The target is a stress responsive protein from Actinomycetes.

Target sequence: MIYHHNRFTFKTTVTAQQREAALVSLRDQGESIDAVVRYVVGRDVGGEFEYGAVFLLDDLDGYWEYLMAPAHAHTDRIGLPLLESFVSYDTTDSDDPDIAQKIADLHARRYAGDPALTKLVAELPSYTGSSAPTSTHPGSAHWPEGEAGPRPRP

Starting binder sequence: SSRSEREAARERRRARRRALIEASARGDTGQYGVNFTPASVARRMYYTAELLEYQINSPNPNLDRIEDLILEYIDLREDLIEAIELFNEAAGQ

Predicted complex (target, then binder):
């Protein structure tokens, strides 16, 4: 199982209507993307962000289906421009030692095939976590030692 | 990925969607709240057509992506007809 996490805070200029449309679009992902087993969209309680969305995916095939889903692309277009800060990462109970690199490869493949999306993401004021493209923060492709993380490939 | 791998993934996605449509027509949406009604399938078609239009208007259109979206739309059209038939049948029972 792979729990795909999103935490985000809206820009102060965002209207209540724009915020609600973005949150509805995230719920629509959970309702309309076949690969999504379970989802939560709500407030980020006790964290650094205003809101969170978590999507449960069975495996890497489900993960790729989620990434490429039209409802997800819709949220990216209407929602990403509204964000002041965004973090996206995964939690998994997979025993595959290469799972972190395989997930990173899916994201890289998605961005390589979609220059418009890559531009949209590059315009975010702050986007961190393992799902981000080429990151400006240290260790975006790596996890601390002693935790599951990406393994170098030969 | 290869065309063969994408076709296999499409077939699995289709099979899963059909199973969820059948369950939803029986009133069995499970604890996860996923609901595959005719309206829900039509909404998937709407998002697919929206993304297709967006990709066509791109300065550098991805033809493999466009083909995949067309095939998805065709599959969803078939699923919509099946969903309408199943839900009408359930409403008559």
């Amino acid at each position: 199982m792979i729990y795909h996490h999103n935490r985000f805070t809206f820009k102060t200029t965002v209207t209540a209507q724009q915020r609600e449309a973005a949150l509805v679009s995230l719920r629509d992902q959970g309702e309309s993307i076949d690969a999504v087993v379970r989802y939560v969209v709500g407030r980020d309680v006790g964290g650094e962000f205003e809101y969170g969305a978590v999507f449960l995916l069975d495996d890497l095939d489900g993960y790729w289906e989620y990434l490429m889903a039209p409802a997800h692309a819709h949220t990216d277009r209407i929602g990403l421009p509204l964000l002041e800060s965004f973090v996206s990462y995964d939690t998994t109970d997979s025993d595959d030692p290469d799972i972190a690199q395989k997930i990173a490869d899916l994201h890289a493949r998605r961005y390589a095939g979609d220059p418009a999306l890559t531009k949209l993401v590059a315009e975010l004021p702050s986007y961190t976590g393992s799902s981000a493209p080429t990151s400006t923060h240290p260790g975006s492709a790596h996890w601390p030692e002693g935790e599951a993380g990406p393994r170098p490939r030969p | 990925s290869s065309r063969s791998e994408r076709e296999a993934a499409r077939e699995r996605r289709r099979a899963r969607r059909r199973a969820l449509i059948e369950a939803s027509a029986r009133g069995d949406t499970g604890q996860y709240g996923v609901n595959f009604t005719p309206a829900s399938v039509a909404r998937r078609m709407y998002y697919t057509a929206e993304l297709l239009e967006y990709q066509i208007n791109s300065p550098n259109p991805n033809l493999d992506r466009i083909e995949d979206l067309i095939l998805e739309y065709i599959d969803l059209r078939e699923d919509l007809i099946e969903a309408i038939e199943l839900f009408n049948e359930a409403a008559g029972q």

All structures and binding outcomes described here are computed, and none has been measured.

What does the swap R65K do in the binder's third helix?

Prediction: The mutant scores about level with the start, which remains the working design. Arg65 hydrogen-bonds to the backbone of target Met68, whereas lysine only grazes target Asp114. That bond appears dispensable here.

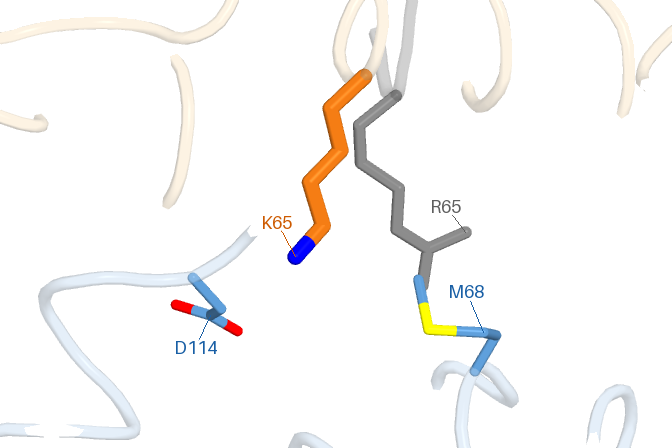
R65K near target Met68 and Asp114, with the old side chain in gray, the new one in orange and target residues in blue. Each close-up shows one of several predicted models, with close polar atoms joined by dashes; the text goes by what most predictions agree on, which may be fewer bonds.

How does R43A, in the second helix, fare?

Prediction: It is predicted to bind far more weakly. Alanine cannot replace the salt bridge from Arg43 to target Asp28, and the mutant has no reliable placement on the target, suggesting that this charge pair is an anchor.

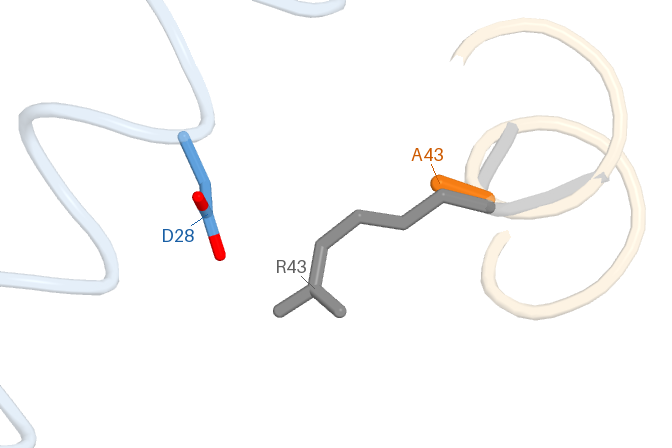
R43A overlaid on the earlier design's pose, beside target Asp28.

What happens with R17K in the first helix?

Prediction: This mutant scores below the working design. Arg17 rests against target Asp34 and forms a salt bridge with it. Lysine keeps the charge but yields no dependable pose, so arginine's reach or broad, flat tip may matter.

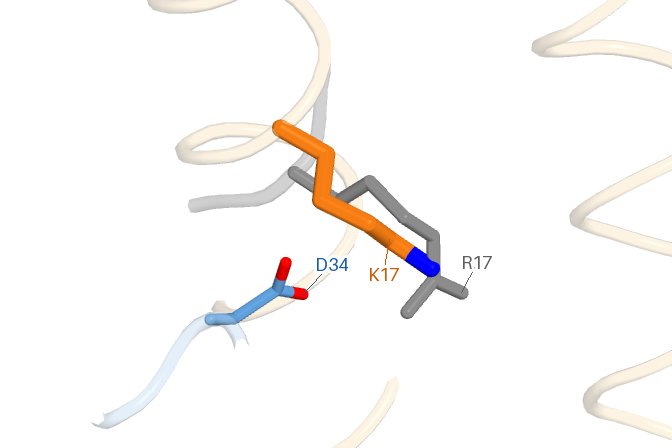
R17K with target Asp34.

What about N35E, in the loop after the first helix?

Prediction: The swap is predicted to be very harmful. Asn35 only brushes target Glu31, and the mutant's placement is uncertain, so contacts explain little. An added negative charge may be unwelcome near this acidic surface.

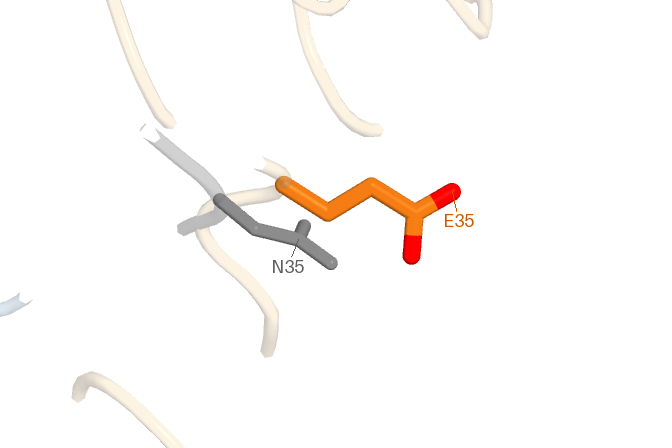
N35E overlaid on the earlier design's pose, with no target residue close enough to draw.

How does R43K, in the second helix, compare?

Prediction: It is predicted to bind much more tightly and becomes the working design. Lys43 keeps the salt bridge to target Asp28 and also nestles against that residue and target Ser32, although binder Tyr32 loses contact with target Arg38. The smaller cationic group seems to fit this spot better.

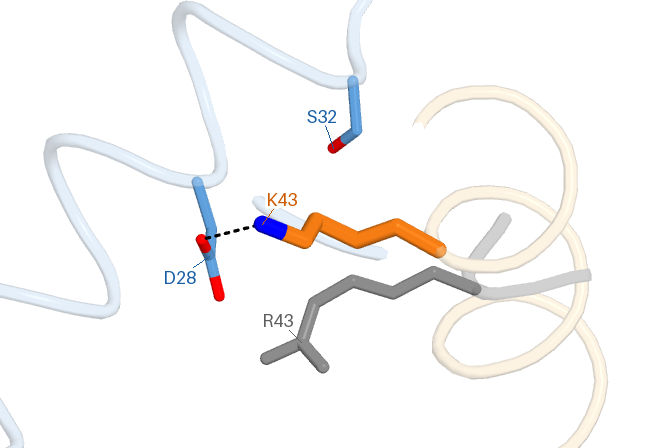
R43K with target Asp28 and Ser32.

What follows from T48I in the second helix?

Prediction: The mutant scores far below the working design. Thr48 makes only glancing contact with target Pro70, and with isoleucine no trustworthy pose emerges. So slight a contact does not explain the drop.

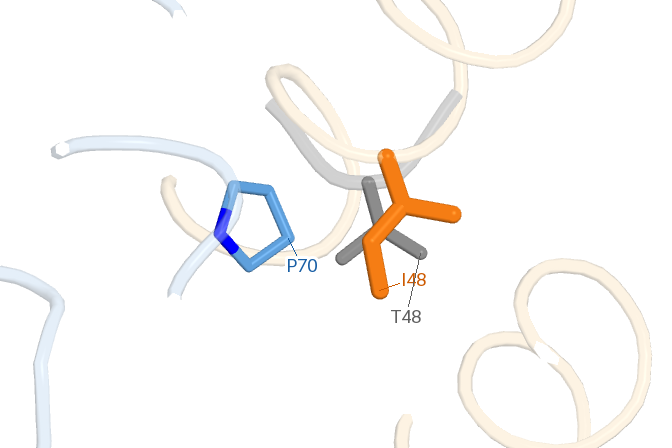
T48I with target Pro70.

What does Y47H do in the same helix?

Prediction: Binding is predicted to be much weaker. Tyr47 hydrogen-bonds to target Asp28 and lies against the target's Asp28, Pro70, Ala71 and His74. The mutant cannot be placed reliably, perhaps because histidine's smaller ring cannot span this patch.

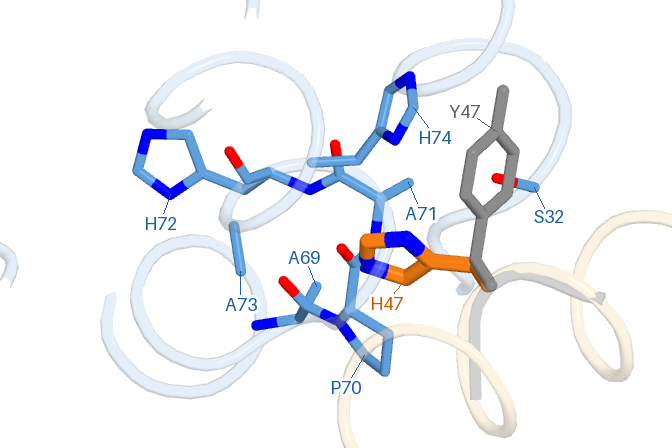
Y47H overlaid on the earlier design's pose, with target residues including Pro70, Ala71 and His74.

And Y47Q at that position?

Prediction: This mutant also scores far below the working design, with no settled pose. Glutamine can form hydrogen bonds, but probably cannot both reach target Asp28 and cover the neighboring surface as tyrosine's ring does.

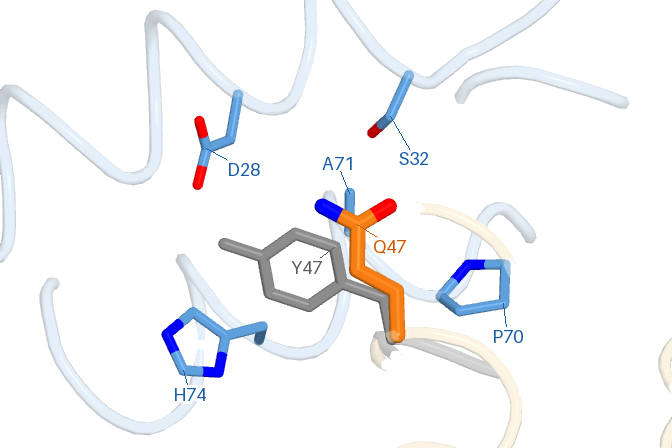
Y47Q overlaid on the earlier design's pose, with target Asp28, Ser32, Pro70, Ala71 and His74.

What happens with L20R in the first helix?

Prediction: The mutant scores far above the working design and replaces it. Leu20 has no consistent target contact, while Arg20 hydrogen-bonds to the backbone of target Asp34 and Val36. Binder Arg16 gains contact with target Asp34, and binder Phe36 with target Ser32, though binder Arg44 loses its bonds to the backbone of target Glu31 and Ser32. The gain plausibly comes from a long donor reaching carbonyls that leucine cannot use.

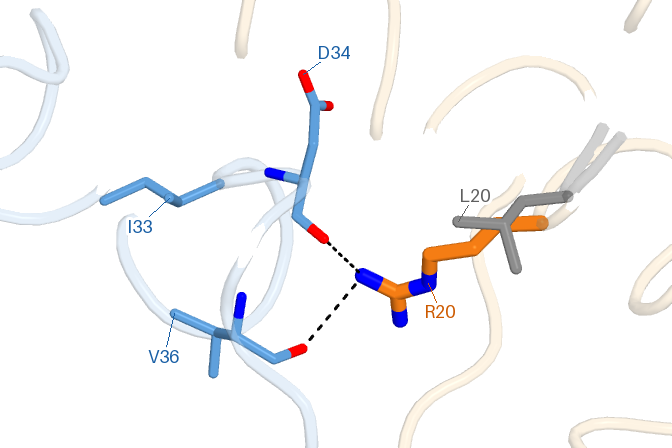
L20R with target Ile33, Asp34 and Val36.

How does Y47H fare with Arg20 now in the binder?

Prediction: It is again predicted to be very harmful. Tyr47 still bonds to target Asp28 and covers the patch around target Pro70, while histidine leaves the pose uncertain. The new bonds from the first helix apparently cannot compensate.

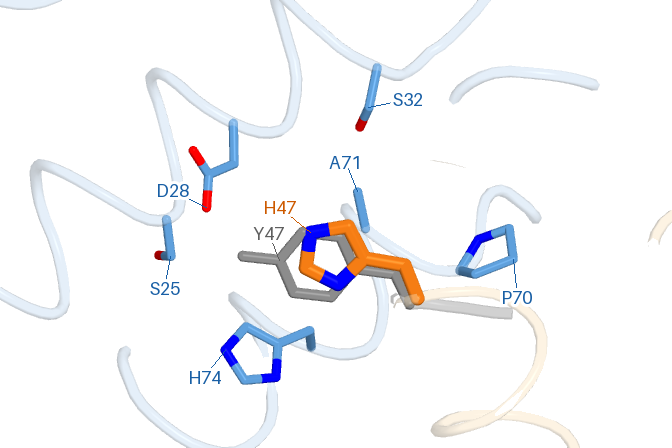
Y47H with target Ser25, Asp28, Ser32, Pro70, Ala71 and His74.

What do Q31D in the loop, Y54E in the second helix and R65Y in the third do together?

Prediction: The mutant is predicted to bind more weakly. Asp31 gains a backbone hydrogen bond with target Arg38, which Gln31 only skims. However, Glu54 hardly reaches target Arg77, where Tyr54 sits snugly, and Tyr65 lacks the bond to target Met68's backbone. The losses may outweigh the gain, but no single swap can be blamed.

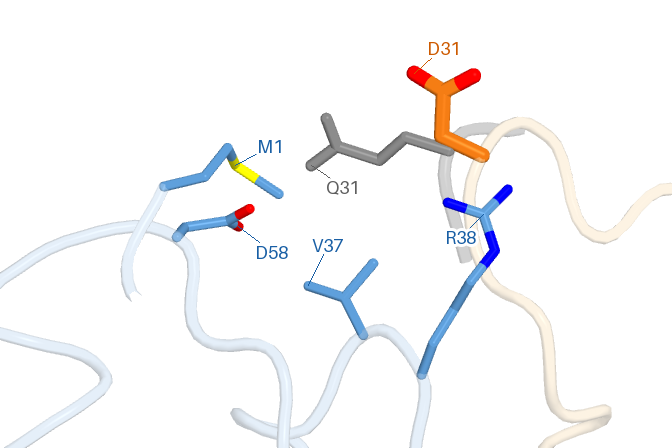
Q31D with target Met1, Val37, Arg38 and Asp58.

What about R17L, Y47N and R65A, one in each helix?

Prediction: The combination scores far below the working design. Leu17 and Ala65 give up the arginines' contacts with target Asp34 and Met68. The binder adopts a different pose, with Asn47 bonding to target Arg38 in place of tyrosine's usual partners. This fits the other swaps at position 47, though all three changes could contribute.

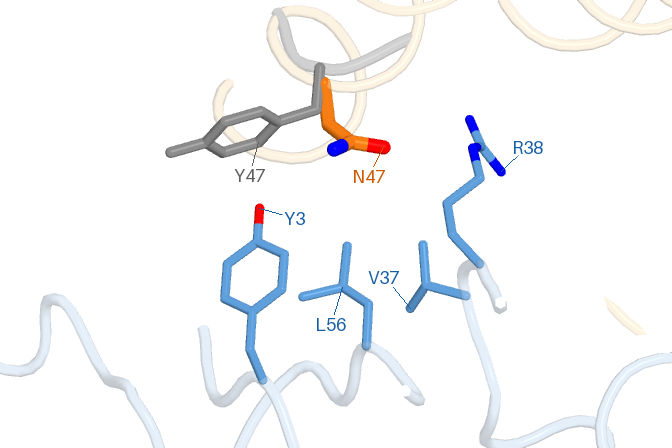
Y47N with the old binder overlaid on the new pose, near target Tyr3, Val37, Arg38 and Leu56.

How do R13H in the first helix, F36L in the loop and K43R in the second helix combine?

Prediction: Together they are predicted to be very harmful. His13 has a hydrogen bond to target Glu65 where Arg13 has a salt bridge. Leu36 lacks phenylalanine's close fit against target Ser32 and Asp34, while Arg43 keeps the bridge to target Asp28. Other contacts shift too, with binder Ser40 losing its bond to target Glu31's backbone. Undoing R43K probably contributes, but its share is unknown.

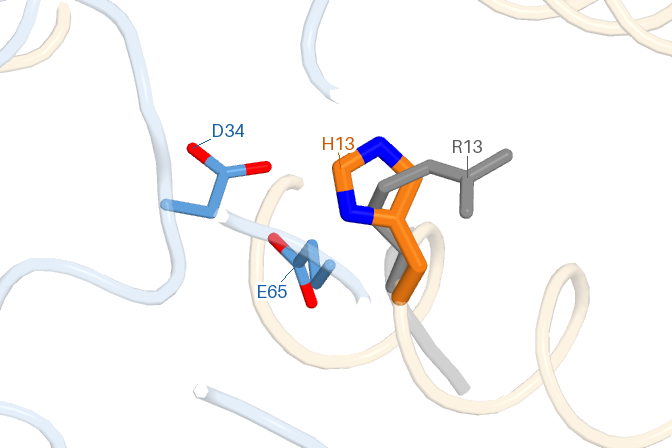
R13H with target Asp34 and Glu65.

What does K43N do in the second helix?

Prediction: The mutant is predicted to bind far more weakly. Asn43 loses the salt bridge and only grazes target Asp28 and Ser32. Along with the alanine result, this suggests a need for a positive charge with enough reach.

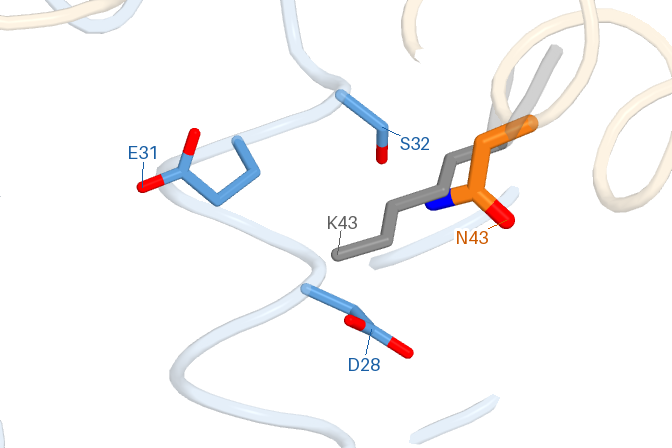
K43N with target Asp28, Glu31 and Ser32.

What comes of S4A and R20K in the first helix, with R44A in the second?

Prediction: The mutant scores above the working design, and all three swaps carry forward. Position 4 has no lasting target contact either way. Lys20 keeps the bonds to the backbone of target Asp34 and Val36 and also leans on Asp34. Ala44 gives up a salt bridge to target Asp34 and most contact with target Ser32, but binder Arg16 now pairs with that aspartate, and binder Val34 meets target Arg38. Arg16 may stand in for Arg44, although no swap can be credited alone.

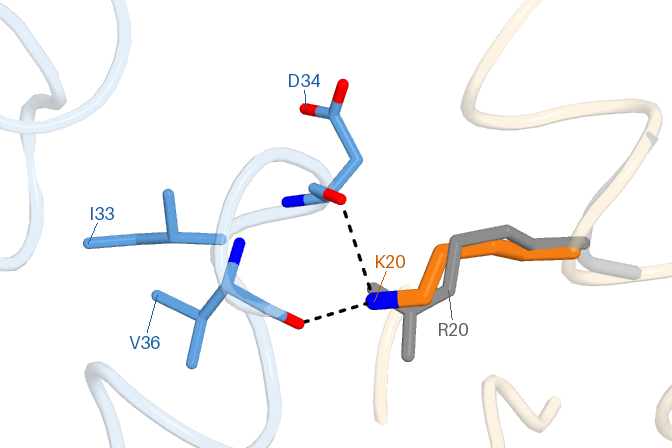
R20K with target Ile33, Asp34 and Val36.

How do S40Y and Y54M in the second helix fare alongside R65A in the third?

Prediction: This mutant scores far below the working design. Tyr40 touches target Glu31 but lacks serine's bond to its backbone, Met54 keeps contact with target Arg77, and Ala65 drops the bond to target Met68. In the binder's loop, Val34 and Phe36 lose their contacts with target Arg38 and Asp34, respectively. Several losses may be adding up.

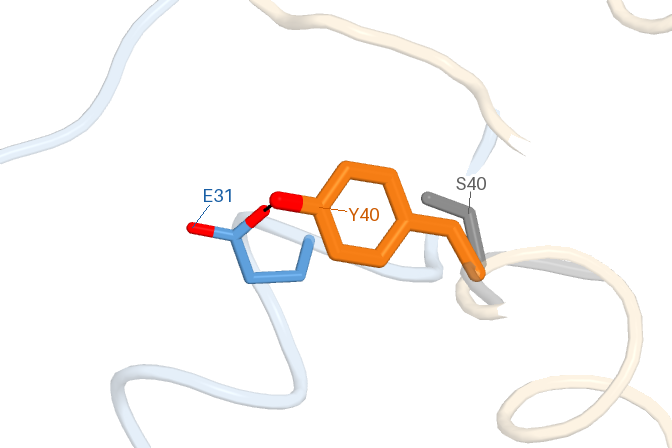
S40Y with target Glu31.

What happens with S40L, T48F and E50W, all in the second helix?

Prediction: The set is predicted to be very harmful, and no reliable pose emerges. Ser40 bonds to target Glu31's backbone, Thr48 brushes target Pro70, and Glu50 hydrogen-bonds to target His74 and pairs with target Arg77. Bulky hydrophobic replacements probably sacrifice those polar contacts and may crowd the interface, though their effects cannot be separated.

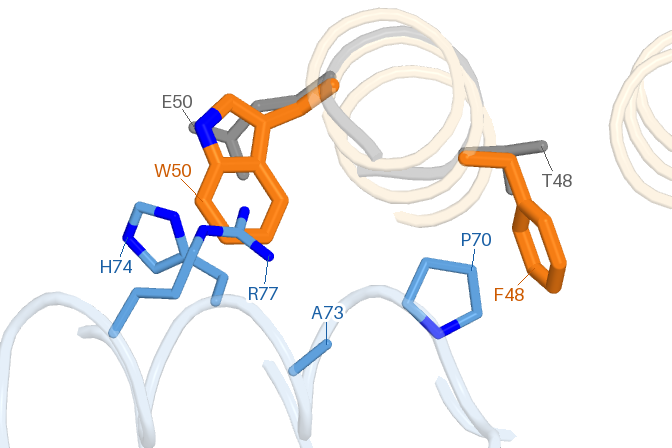
E50W and T48F overlaid on the earlier design's pose, with target Pro70, Ala73, His74 and Arg77.

The best design overall carries S4A, L20K, R43K and R44A relative to the start. It scores far above the start, and its interface is modelled with confidence.

Final binder sequence: SSRAEREAARERRRARRRAKIEASARGDTGQYGVNFTPASVAKAMYYTAELLEYQINSPNPNLDRIEDLILEYIDLREDLIEAIELFNEAAGQ

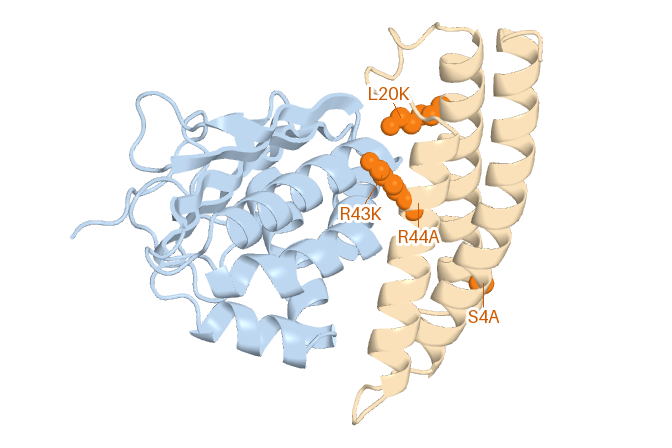
The whole final complex, with the target in pale blue, the binder in pale orange and side chains that differ from the start as orange spheres.

Against this target, the predictions favor well-placed positive charges facing its acidic residues. In the binder's second helix, the clearest preferences are lysine at 43 for target Asp28 and tyrosine at 47 for the target's Asp28, Pro70, Ala71 and His74. In the first helix, they favor a long, positive hydrogen-bond donor at 20 for the backbone of target Asp34 and Val36, and arginine over lysine at 17.

Other binder contacts in the final model are not tested singly. Arg13 and Arg16 pair with target Glu65 and Asp34, and the loop's hydrophobic Val34 and Phe36 lie along the target stretch from Ser32 to Tyr39. Small, polar Ser40 bonds to target Glu31, acidic Glu50 engages target His74 and Arg77, and Leu51 and Tyr54 cover target Pro70, Ala73 and Arg77.

The predictions disfavor short, neutral side chains at binder position 43, smaller polar ones at 47, glutamate at 35, isoleucine at 48, and bulky hydrophobic groups placed together at 40, 48 and 50. Even a swap between arginine and lysine can be predicted to be helpful, harmless or harmful, depending on where it sits.